A binder for this site had to solve a mixed chemical problem. Hydrophobic side chains on the target's strands and loops lay among acidic and basic ones, so covering the greasy surface also meant accommodating charges that are costly to strip of water.

The target was a UbiC transcription regulator-associated domain-containing protein from Spirochaetota, possibly a single domain of it: MRLTTREIVFPEGDRQEIEHALSVNQLVDLNGYPLELATTRQIAYRVQRMSTSCERNGDVVSYHLELVGRPELEEEQAWSP

The starting design was a helical minibinder of 88 residues: SPKLEEEEMRKEMKKVAKSLLREGRALKKLHREGQTTKDDGLFIAANIMKTILFLLANRKKFGFSKKDIRKLRELKEEIKEAKKELNQ

Predicted complex (target, then binder):
Amino acid sequence: MRLTTREIVFPEGDRQEIEHALSVNQLVDLNGYPLELATTRQIAYRVQRMSTSCERNGDVVSYHLELVGRPELEEEQAWSP
Amino acid sequence: SPKLEEEEMRKEMKKVAKSLLREGRALKKLHREGQTTKDDGLFIAANIMKTILFLLANRKKFGFSKKDIRKLRELKEEIKEAKKELNQ
């Protein structure tokens, strides 16, 4: 059985392991947890793309994040219930 | 188990410190790029400061190294300067 490891990759190159799956374009916090309510009063990231690396002991799924600016957060906030 | 819960708490607090350092850098980048307002930036900075002070006050309990403490103190000064700059 192959092990799947998931990680988020910040724009600066820092990596952090996570235990949950994400989707492209998903809005997340600093720890990779999905943000259900968008606000301009927090630091947020968006999954720009994902990649998979085939490693000796399993697959590594990498979620590449980009920092989200005010205009995009305002748009997300307007769509929130 | 109380011992296991305390070890997990210390591990979690070190993660919080690492994320806080990243948060500070992200705020500076957003400010530099005109991607946050004065009010929103000050709100985020205030929350970072509260967390820094909490972590520093409990540094021994959380097992922070001298290097960790130095980084938190440096971030504290950077956030103070950022708040001053945002208020201009």
């Amino acid at each position: 059985m192959r092990l799947t490891t998931r990680e988020i990759v910040f724009p600066e190159g820092d990596r952090q392991e996570i235990e949950h799956a994400l989707s492209v374009n998903q809005l997340v916090d600093l720890n990779g947890y999905p943000l259900e309510l968008a606000t301009t009063r927090q630091i947020a990231y968006r999954v720009q793309r994902m990649s998979t690396s085939c490693e000796r002991n399993g697959d590594v799924v990498s979620y590449h994040l980009e920092l989200v600016g005010r205009p995009e957060l305002e748009e997300e906030q307007a769509w929130s219930p | 188990s109380p011992k296991l819960e305390e070890e997990e708490m210390r591990k979690e607090m070190k993660k919080v410190a690492k994320s806080l350092l990243r948060e500070g850098r992200a705020l500076k980048k957003l400010h530099r790029e005109g991607q946050t307002t004065k009010d929103d930036g000050l709100f985020i900075a205030a929350n970072i400061m509260k967390t820094i002070l909490f972590l520093l006050a409990n540094r021994k309990k959380f097992g922070f190294s001298k290097k960790d403490i130095r980084k938190l103190r440096e971030l504290k000064e950077e956030i103070k300067e950022a708040k001053k700059e945002l208020n201009q």

All structures and outcomes here were computational, decided by prediction and not by assay. Each variant was built on the best design so far, the incumbent, and compared with it. Mutations always refer to the binder.

## Variant 1: A26Q, F43L

The variant carrying A26Q and F43L was predicted to associate far less readily than the starting design, and it yielded no reliable model of the complex. In the binder's first helix, Ala26 had rested against target Ile43 and Leu67; in its second, Phe43 had lain against target Arg41. A larger, polar glutamine may have fitted poorly between two hydrophobic side chains, but its effect could not be separated from that of losing the ring.

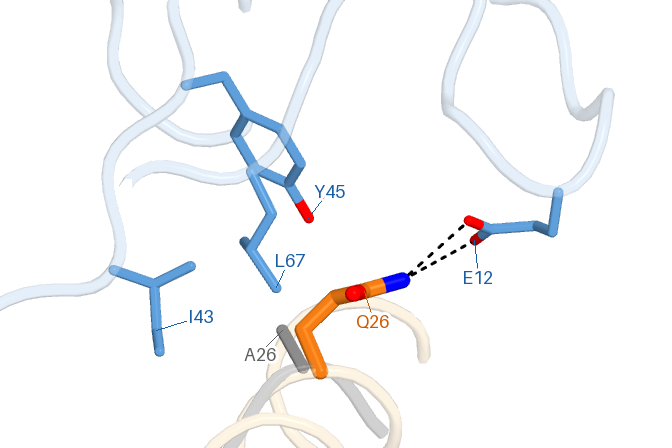
A26Q near target Ile43, Tyr45 and Leu67, with the old side chain in gray, the new one in orange and target residues in blue. The close-ups each come from a single predicted structure, whose polar contacts are dashed; the discussion ignores those that don't recur across predictions.

## Variant 2: E23Q, L30R, Q35F, I44L

Modeling suggested that E23Q, L30R, Q35F and I44L together greatly loosened binding, leaving the binder's placement uncertain. All four positions had touched the target: Glu23 at its Leu30 and Ile43, binder Leu30 at its Leu67, Gln35 at its Gly69 and Arg70, and Ile44 along its Arg41, Gln42 and Ile43. Putting a charged arginine against a leucine was one plausible cost among several.

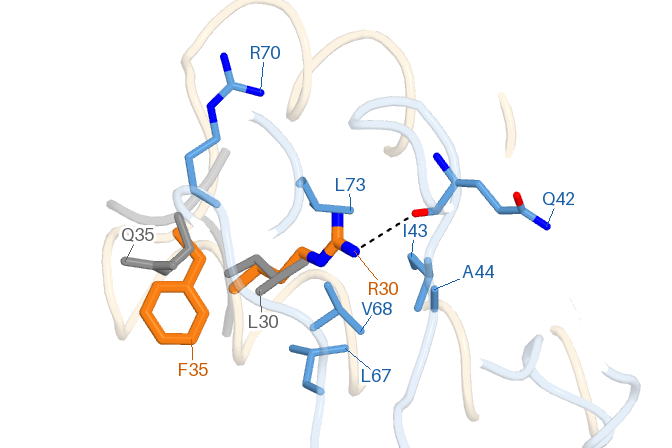
L30R and Q35F near target Ile43, Leu67, Val68 and Arg70.

## Variant 3: R22I

R22I seemed favorable to predicted binding, and this variant became the incumbent. In the first helix, Arg22 had contacted target Phe10 and Leu30 and hydrogen-bonded to target Gln16. Isoleucine gave up that bond, kept both hydrophobic contacts and also touched target Asp14. Meanwhile, binder Arg25 gained packing and a salt bridge with target Glu12. A compact nonpolar side chain probably suited this patch better than a long charged one.

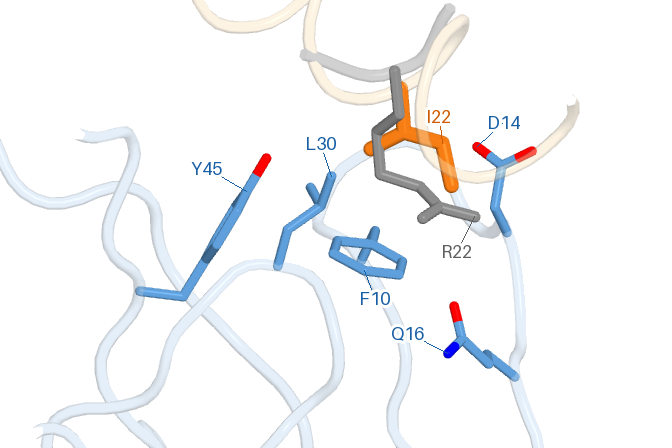
R22I among target Phe10, Asp14, Gln16 and Leu30.

## Variant 4: E5L

Against the incumbent, E5L likely tied on predicted binding and was not kept. Neither glutamate nor leucine at this early position in the first helix made lasting contact with the target.

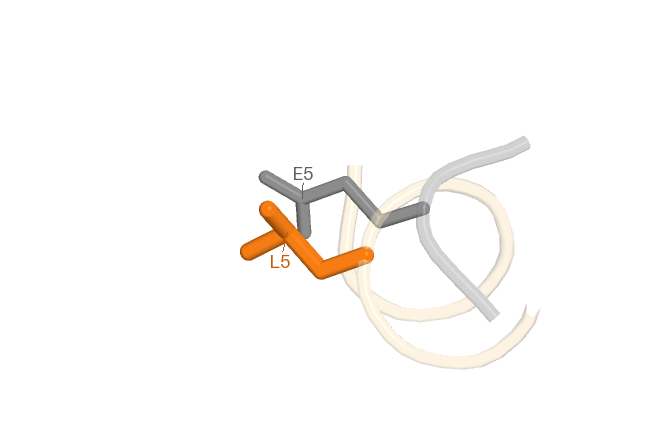
E5L, with no target residue close enough to be drawn.

## Variant 5: Q35S

Carrying Q35S, the design was expected to bind more weakly than the incumbent. From the loop after the binder's first helix, Gln35 had packed against target Gly69 and hydrogen-bonded to the backbone of target Arg70. Serine made only a bond between the two backbones, and was probably too short to cover the glycine.

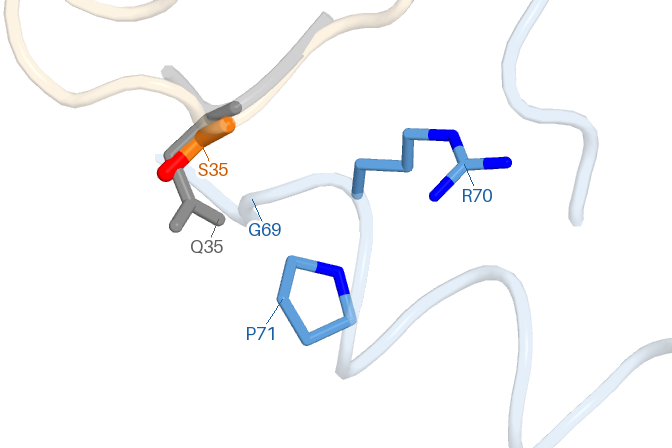
Q35S beside target Gly69, Arg70 and Pro71.

## Variant 6: D39N, I44V

For D39N with I44V, both in the second helix, the predicted binding outlook was negative. Binder position 39 only grazed target Arg41, before and after. Valine, one carbon smaller than isoleucine, still met target Arg41 and Ile43 but no longer reached Gln42. Either the reduced packing or the loss of a negative charge near an arginine could have been responsible.

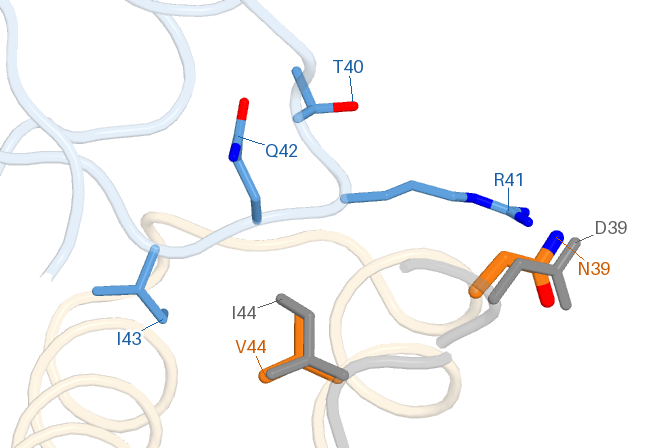
I44V and D39N alongside target Thr40, Arg41, Gln42 and Ile43.

## Variant 7: T37G, F43I

The T37G and F43I variant was computed to associate less readily than the incumbent. Thr37, in the binder's loop, had leaned on target Arg70, which glycine hardly reached, and binder Gln35 lost its hydrogen bond to that arginine's backbone. The new isoleucine still met target Arg41, though without a flat aromatic face. A looser loop and poorer cover for Arg41 were both reasonable explanations.

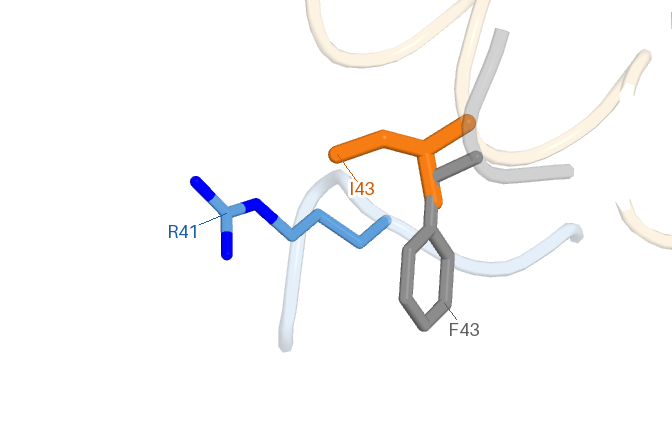
F43I against target Arg41.

## Variant 8: S19T, A82I

The modeled complex suggested that S19T with A82I tightened binding, and both were carried forward. In the first helix, threonine preserved serine's contact with target Leu30 and added a hydrogen bond to target Gln16, although that bond did not persist in later models. Position 82, in the binder's third helix, stayed clear of the target. Threonine's extra methyl group may have suited the leucine, but an indirect effect of Ile82 remained possible.

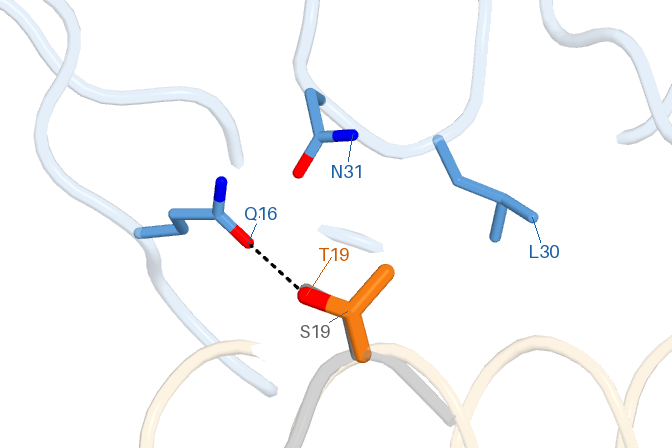
S19T near target Gln16, Leu30 and Asn31.

## Variant 9: E5L, K28R, H31L, I52V

Placed in the incumbent, E5L, K28R, H31L and I52V appeared favorable to predicted binding, and all four were kept. None of these positions in the first two helices held a steady contact with the target, before or after. Elsewhere, binder Asp40 gained packing against target Arg41, and binder Gln35 exchanged its earlier hydrogen bond to target Arg70 for one between backbones. The contacts did not clearly explain the gain, and E5L alone had made no difference earlier.

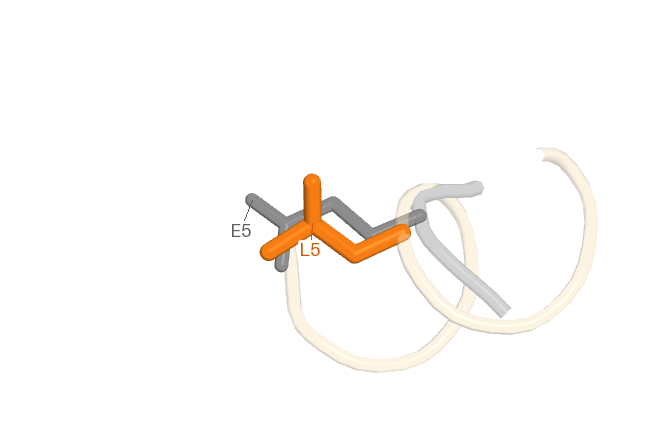
E5L, with no target residue near enough to appear.

## Variant 10: I22K, K29P, F43M, I44Y

The combination of I22K, K29P, F43M and I44Y likely lost heavily on predicted binding, and no dependable arrangement of the complex emerged. Lysine returned a charge to the patch at target Phe10, while proline, a helix breaker, replaced a lysine that had touched target Leu67. Methionine and the bulky tyrosine reshaped the surface facing target Arg41 through Ile43. Any of these could have contributed.

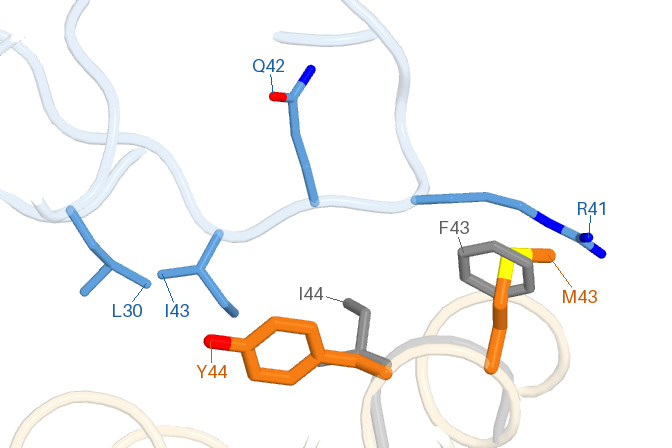
I44Y and F43M laid onto the earlier design's pose, near target Leu30, Arg41, Gln42 and Ile43.

## Variant 11: T19S, K50R

With T19S and K50R, the design was probably a weaker binder than the incumbent, according to the model. Serine hydrogen-bonded to target Asn31 but lost threonine's packing against target Leu30. Position 50, in the binder's second helix, remained off the interface. Together with variant 8, this pointed toward threonine at position 19, though neither comparison isolated it.

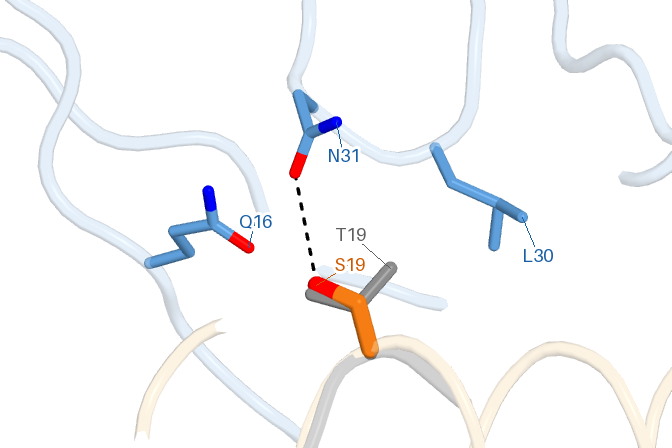
T19S near target Gln16, Leu30 and Asn31.

## Variant 12: K18E, E23R, L27A, L30M

The computed outlook for K18E, E23R, L27A and L30M, all in the first helix, was strongly negative, with no trustworthy bound structure. Binder Lys18 had hydrogen-bonded to the backbone of target Arg15. Binder Glu23 had met target Leu30 and Ile43, binder Leu27 had brushed that isoleucine, and binder Leu30 had touched target Leu67. Two charge reversals and two packing changes may simply have disturbed too much of one face.

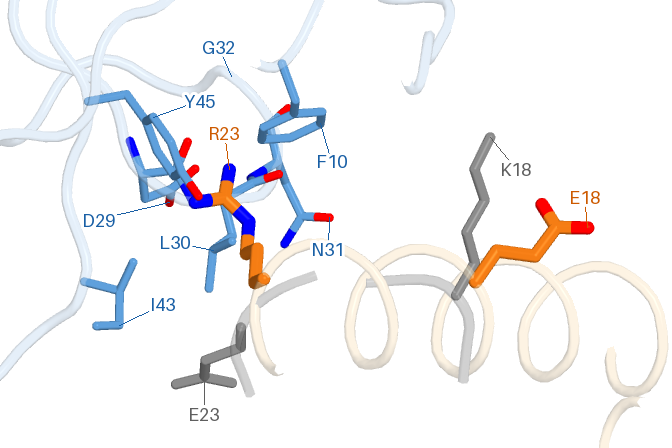
E23R and K18E laid onto the earlier design's pose, near target Phe10, Leu30, Asn31 and Ile43.

## Variant 13: K29E

The K29E variant was predicted to associate less readily than the incumbent. Both side chains packed against target Leu67 from the first helix, so the contacts alone did not explain the loss. Target Glu12 lay nearby, however, and may have repelled the new carboxylate.

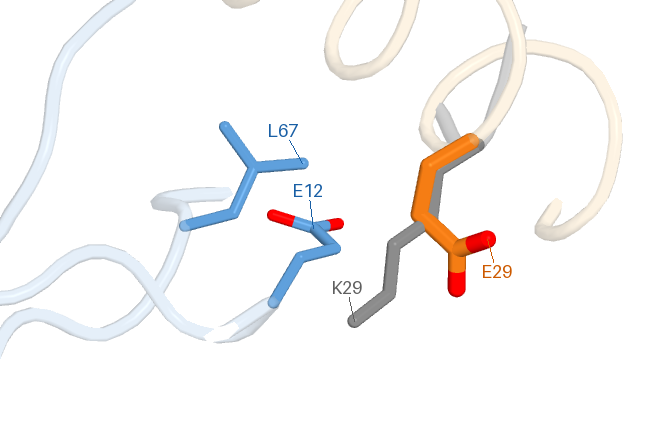
K29E near target Glu12 and Leu67.

## Variant 14: D40K

Modeling indicated that D40K sharply loosened binding, and the binder could no longer be placed with confidence. From the second helix, Asp40 had hydrogen-bonded to target Thr40, packed against Thr40 and Arg41, and formed salt bridges with target Arg41 and Arg70. Lysine presumably turned attraction to both arginines into repulsion. Because this mutation came alone, the large loss could be assigned to it.

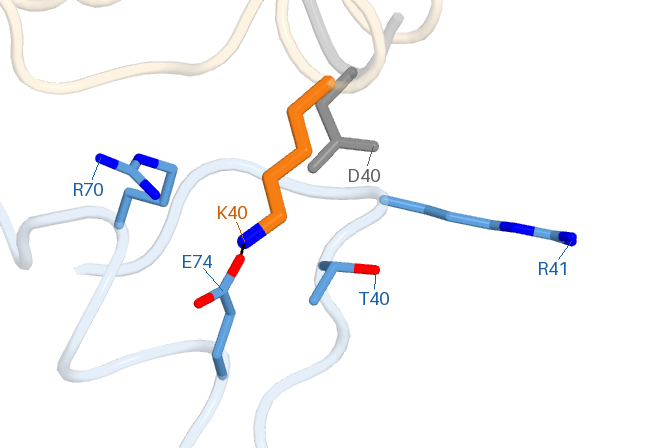
D40K among target Thr40, Arg41, Arg70 and Glu74.

## Variant 15: L20K

L20K seemed inconsequential for predicted binding and was not retained. Although this first-helix position sat next to interface residues in sequence, neither leucine nor lysine engaged the target steadily, which probably explained the tolerance for a new charge.

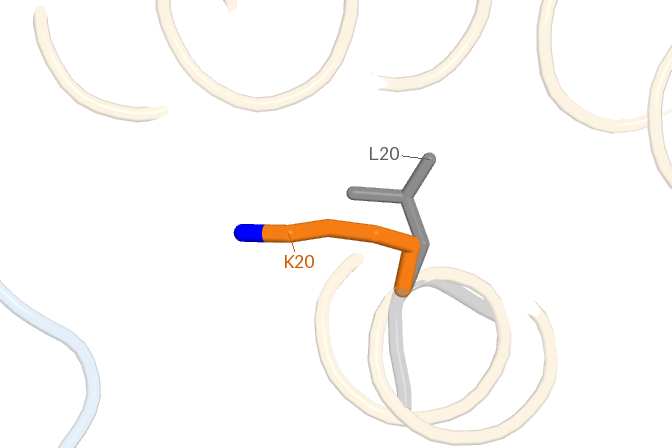
L20K, with no target residue within drawing range.

## Variant 16: Q35E

In the prediction, Q35E likely tied with the incumbent, so glutamine stayed. Glutamate kept both the packing against target Gly69 and the backbone-to-backbone bond with target Arg70. Considered alongside the serine of variant 5, this suggested that reach mattered more than charge at this loop position.

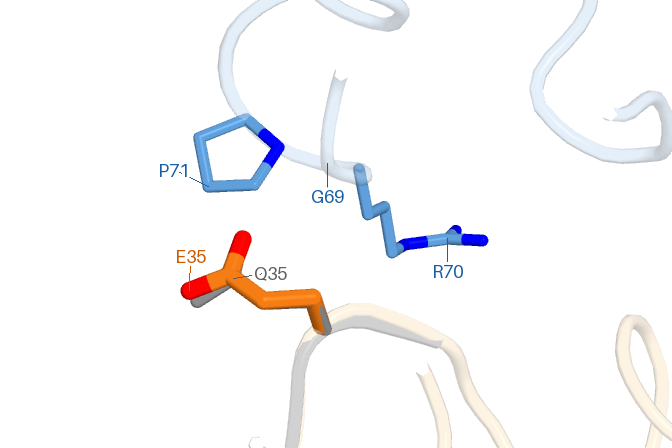
Q35E beside target Gly69, Arg70 and Pro71.

## Variant 17: L30M, D39L

Carrying L30M and D39L, the design was expected to be a much weaker binder than the incumbent. Yet methionine still touched target Leu67, the new leucine skimmed target Arg41 as aspartate had, and binder Gln35 even regained a hydrogen bond to the backbone of target Arg70. The contacts did not account for so large a loss. As in variant 6, an acid near Arg41 had been removed, but never on its own.

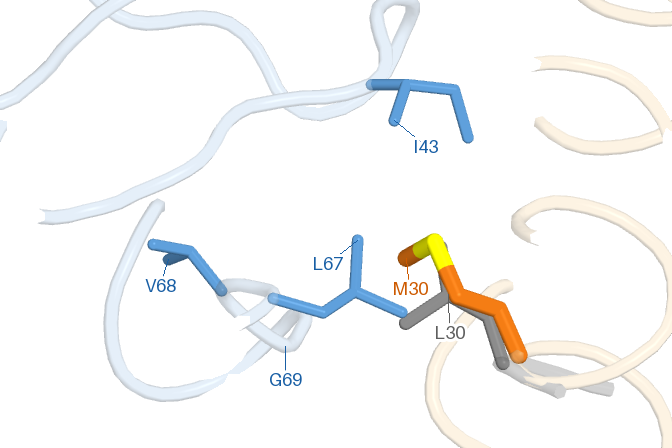
L30M near target Ile43, Leu67, Val68 and Gly69.

## Variant 18: I22R, K29V, L30A, F43W

For I22R, K29V, L30A and F43W, the modeled binding outlook was strongly negative. Arginine recovered its hydrogen bond to target Gln16 but lost isoleucine's contact with target Asp14. The shorter valine and alanine scarcely reached target Leu67, while tryptophan still lay against target Arg41. Binder Thr19 gained a bond to target Asn31 but left target Leu30; binder Lys18 lost its bond to target Arg15, and binder Arg25 its packing against target Glu12. The added hydrogen bonds apparently could not offset these widespread losses.

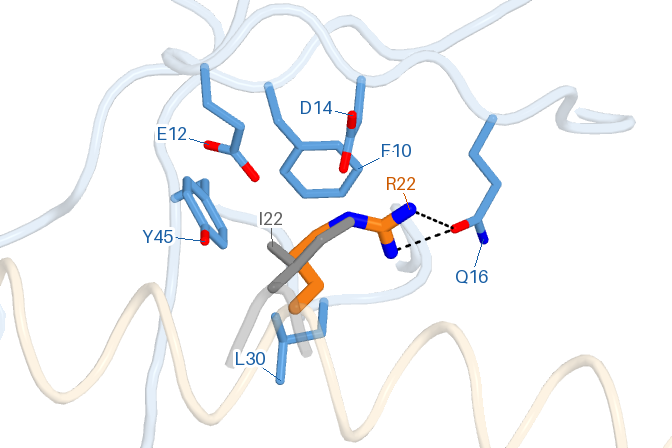
I22R among target Phe10, Glu12, Asp14, Gln16 and Leu30.

## Variant 19: K15L

The K15L variant was predicted to associate about as readily as the incumbent and was not adopted. Both side chains packed against target Gln16 from the first helix, so that contact seemed to need hydrocarbon more than charge.

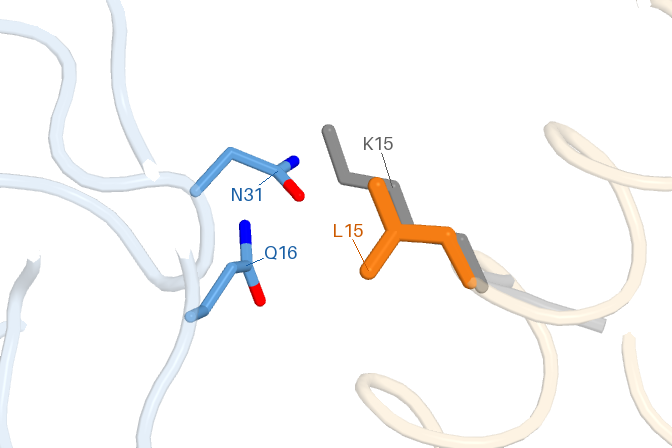
K15L beside target Gln16 and Asn31.

## What the target wanted

The best design was variant 9, which carried E5L, S19T, R22I, K28R, H31L, I52V and A82I. Its modeled interface was confident, and it was predicted to bind far better than the starting design.

Its sequence was: SPKLLEEEMRKEMKKVAKTLLIEGRALRKLLREGQTTKDDGLFIAANIMKTVLFLLANRKKFGFSKKDIRKLRELKEEIKEIKKELNQ

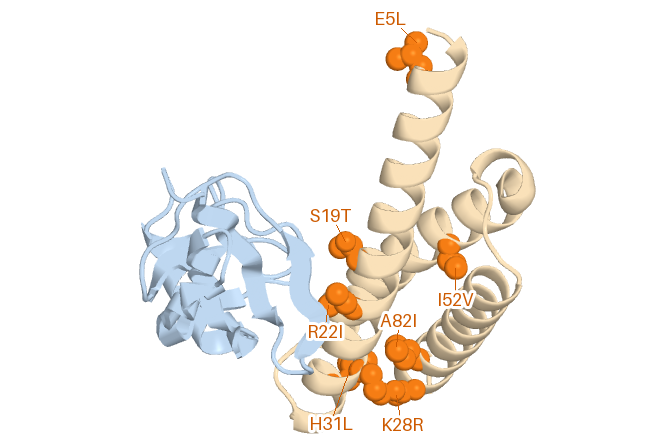
The whole final complex, with the target in pale blue, the binder in pale orange and side chains that differ from the start as orange spheres.

Along the binder's first helix, the predictions favored close packing over the target's hydrophobic residues. Isoleucine was preferred to arginine at position 22, facing target Phe10 and Leu30, and Thr19 probably helped beside it. Binder Glu23, Ala26 and Leu30 covered target Leu30, Ile43 and Leu67, although none was changed alone. At the acidic edge, binder Arg25 paired with target Glu12 and Asp14, and position 29 did better with lysine than glutamate.

In the binder's loop and second helix, the predictions favored Asp40 between target Arg41 and Arg70, and a side chain at position 35 long enough to reach target Gly69, either glutamine or glutamate. Binder Thr37, Phe43 and Ile44 supplied the surrounding packing; every variant that altered them fared worse, always with other mutations present.

The changes most clearly disfavored were a positive charge at binder position 40, an acid at 29 and a short side chain at 35. Replacing several contact residues at once also consistently lowered predicted binding, whereas positions 5, 15 and 20 tolerated the substitutions tried.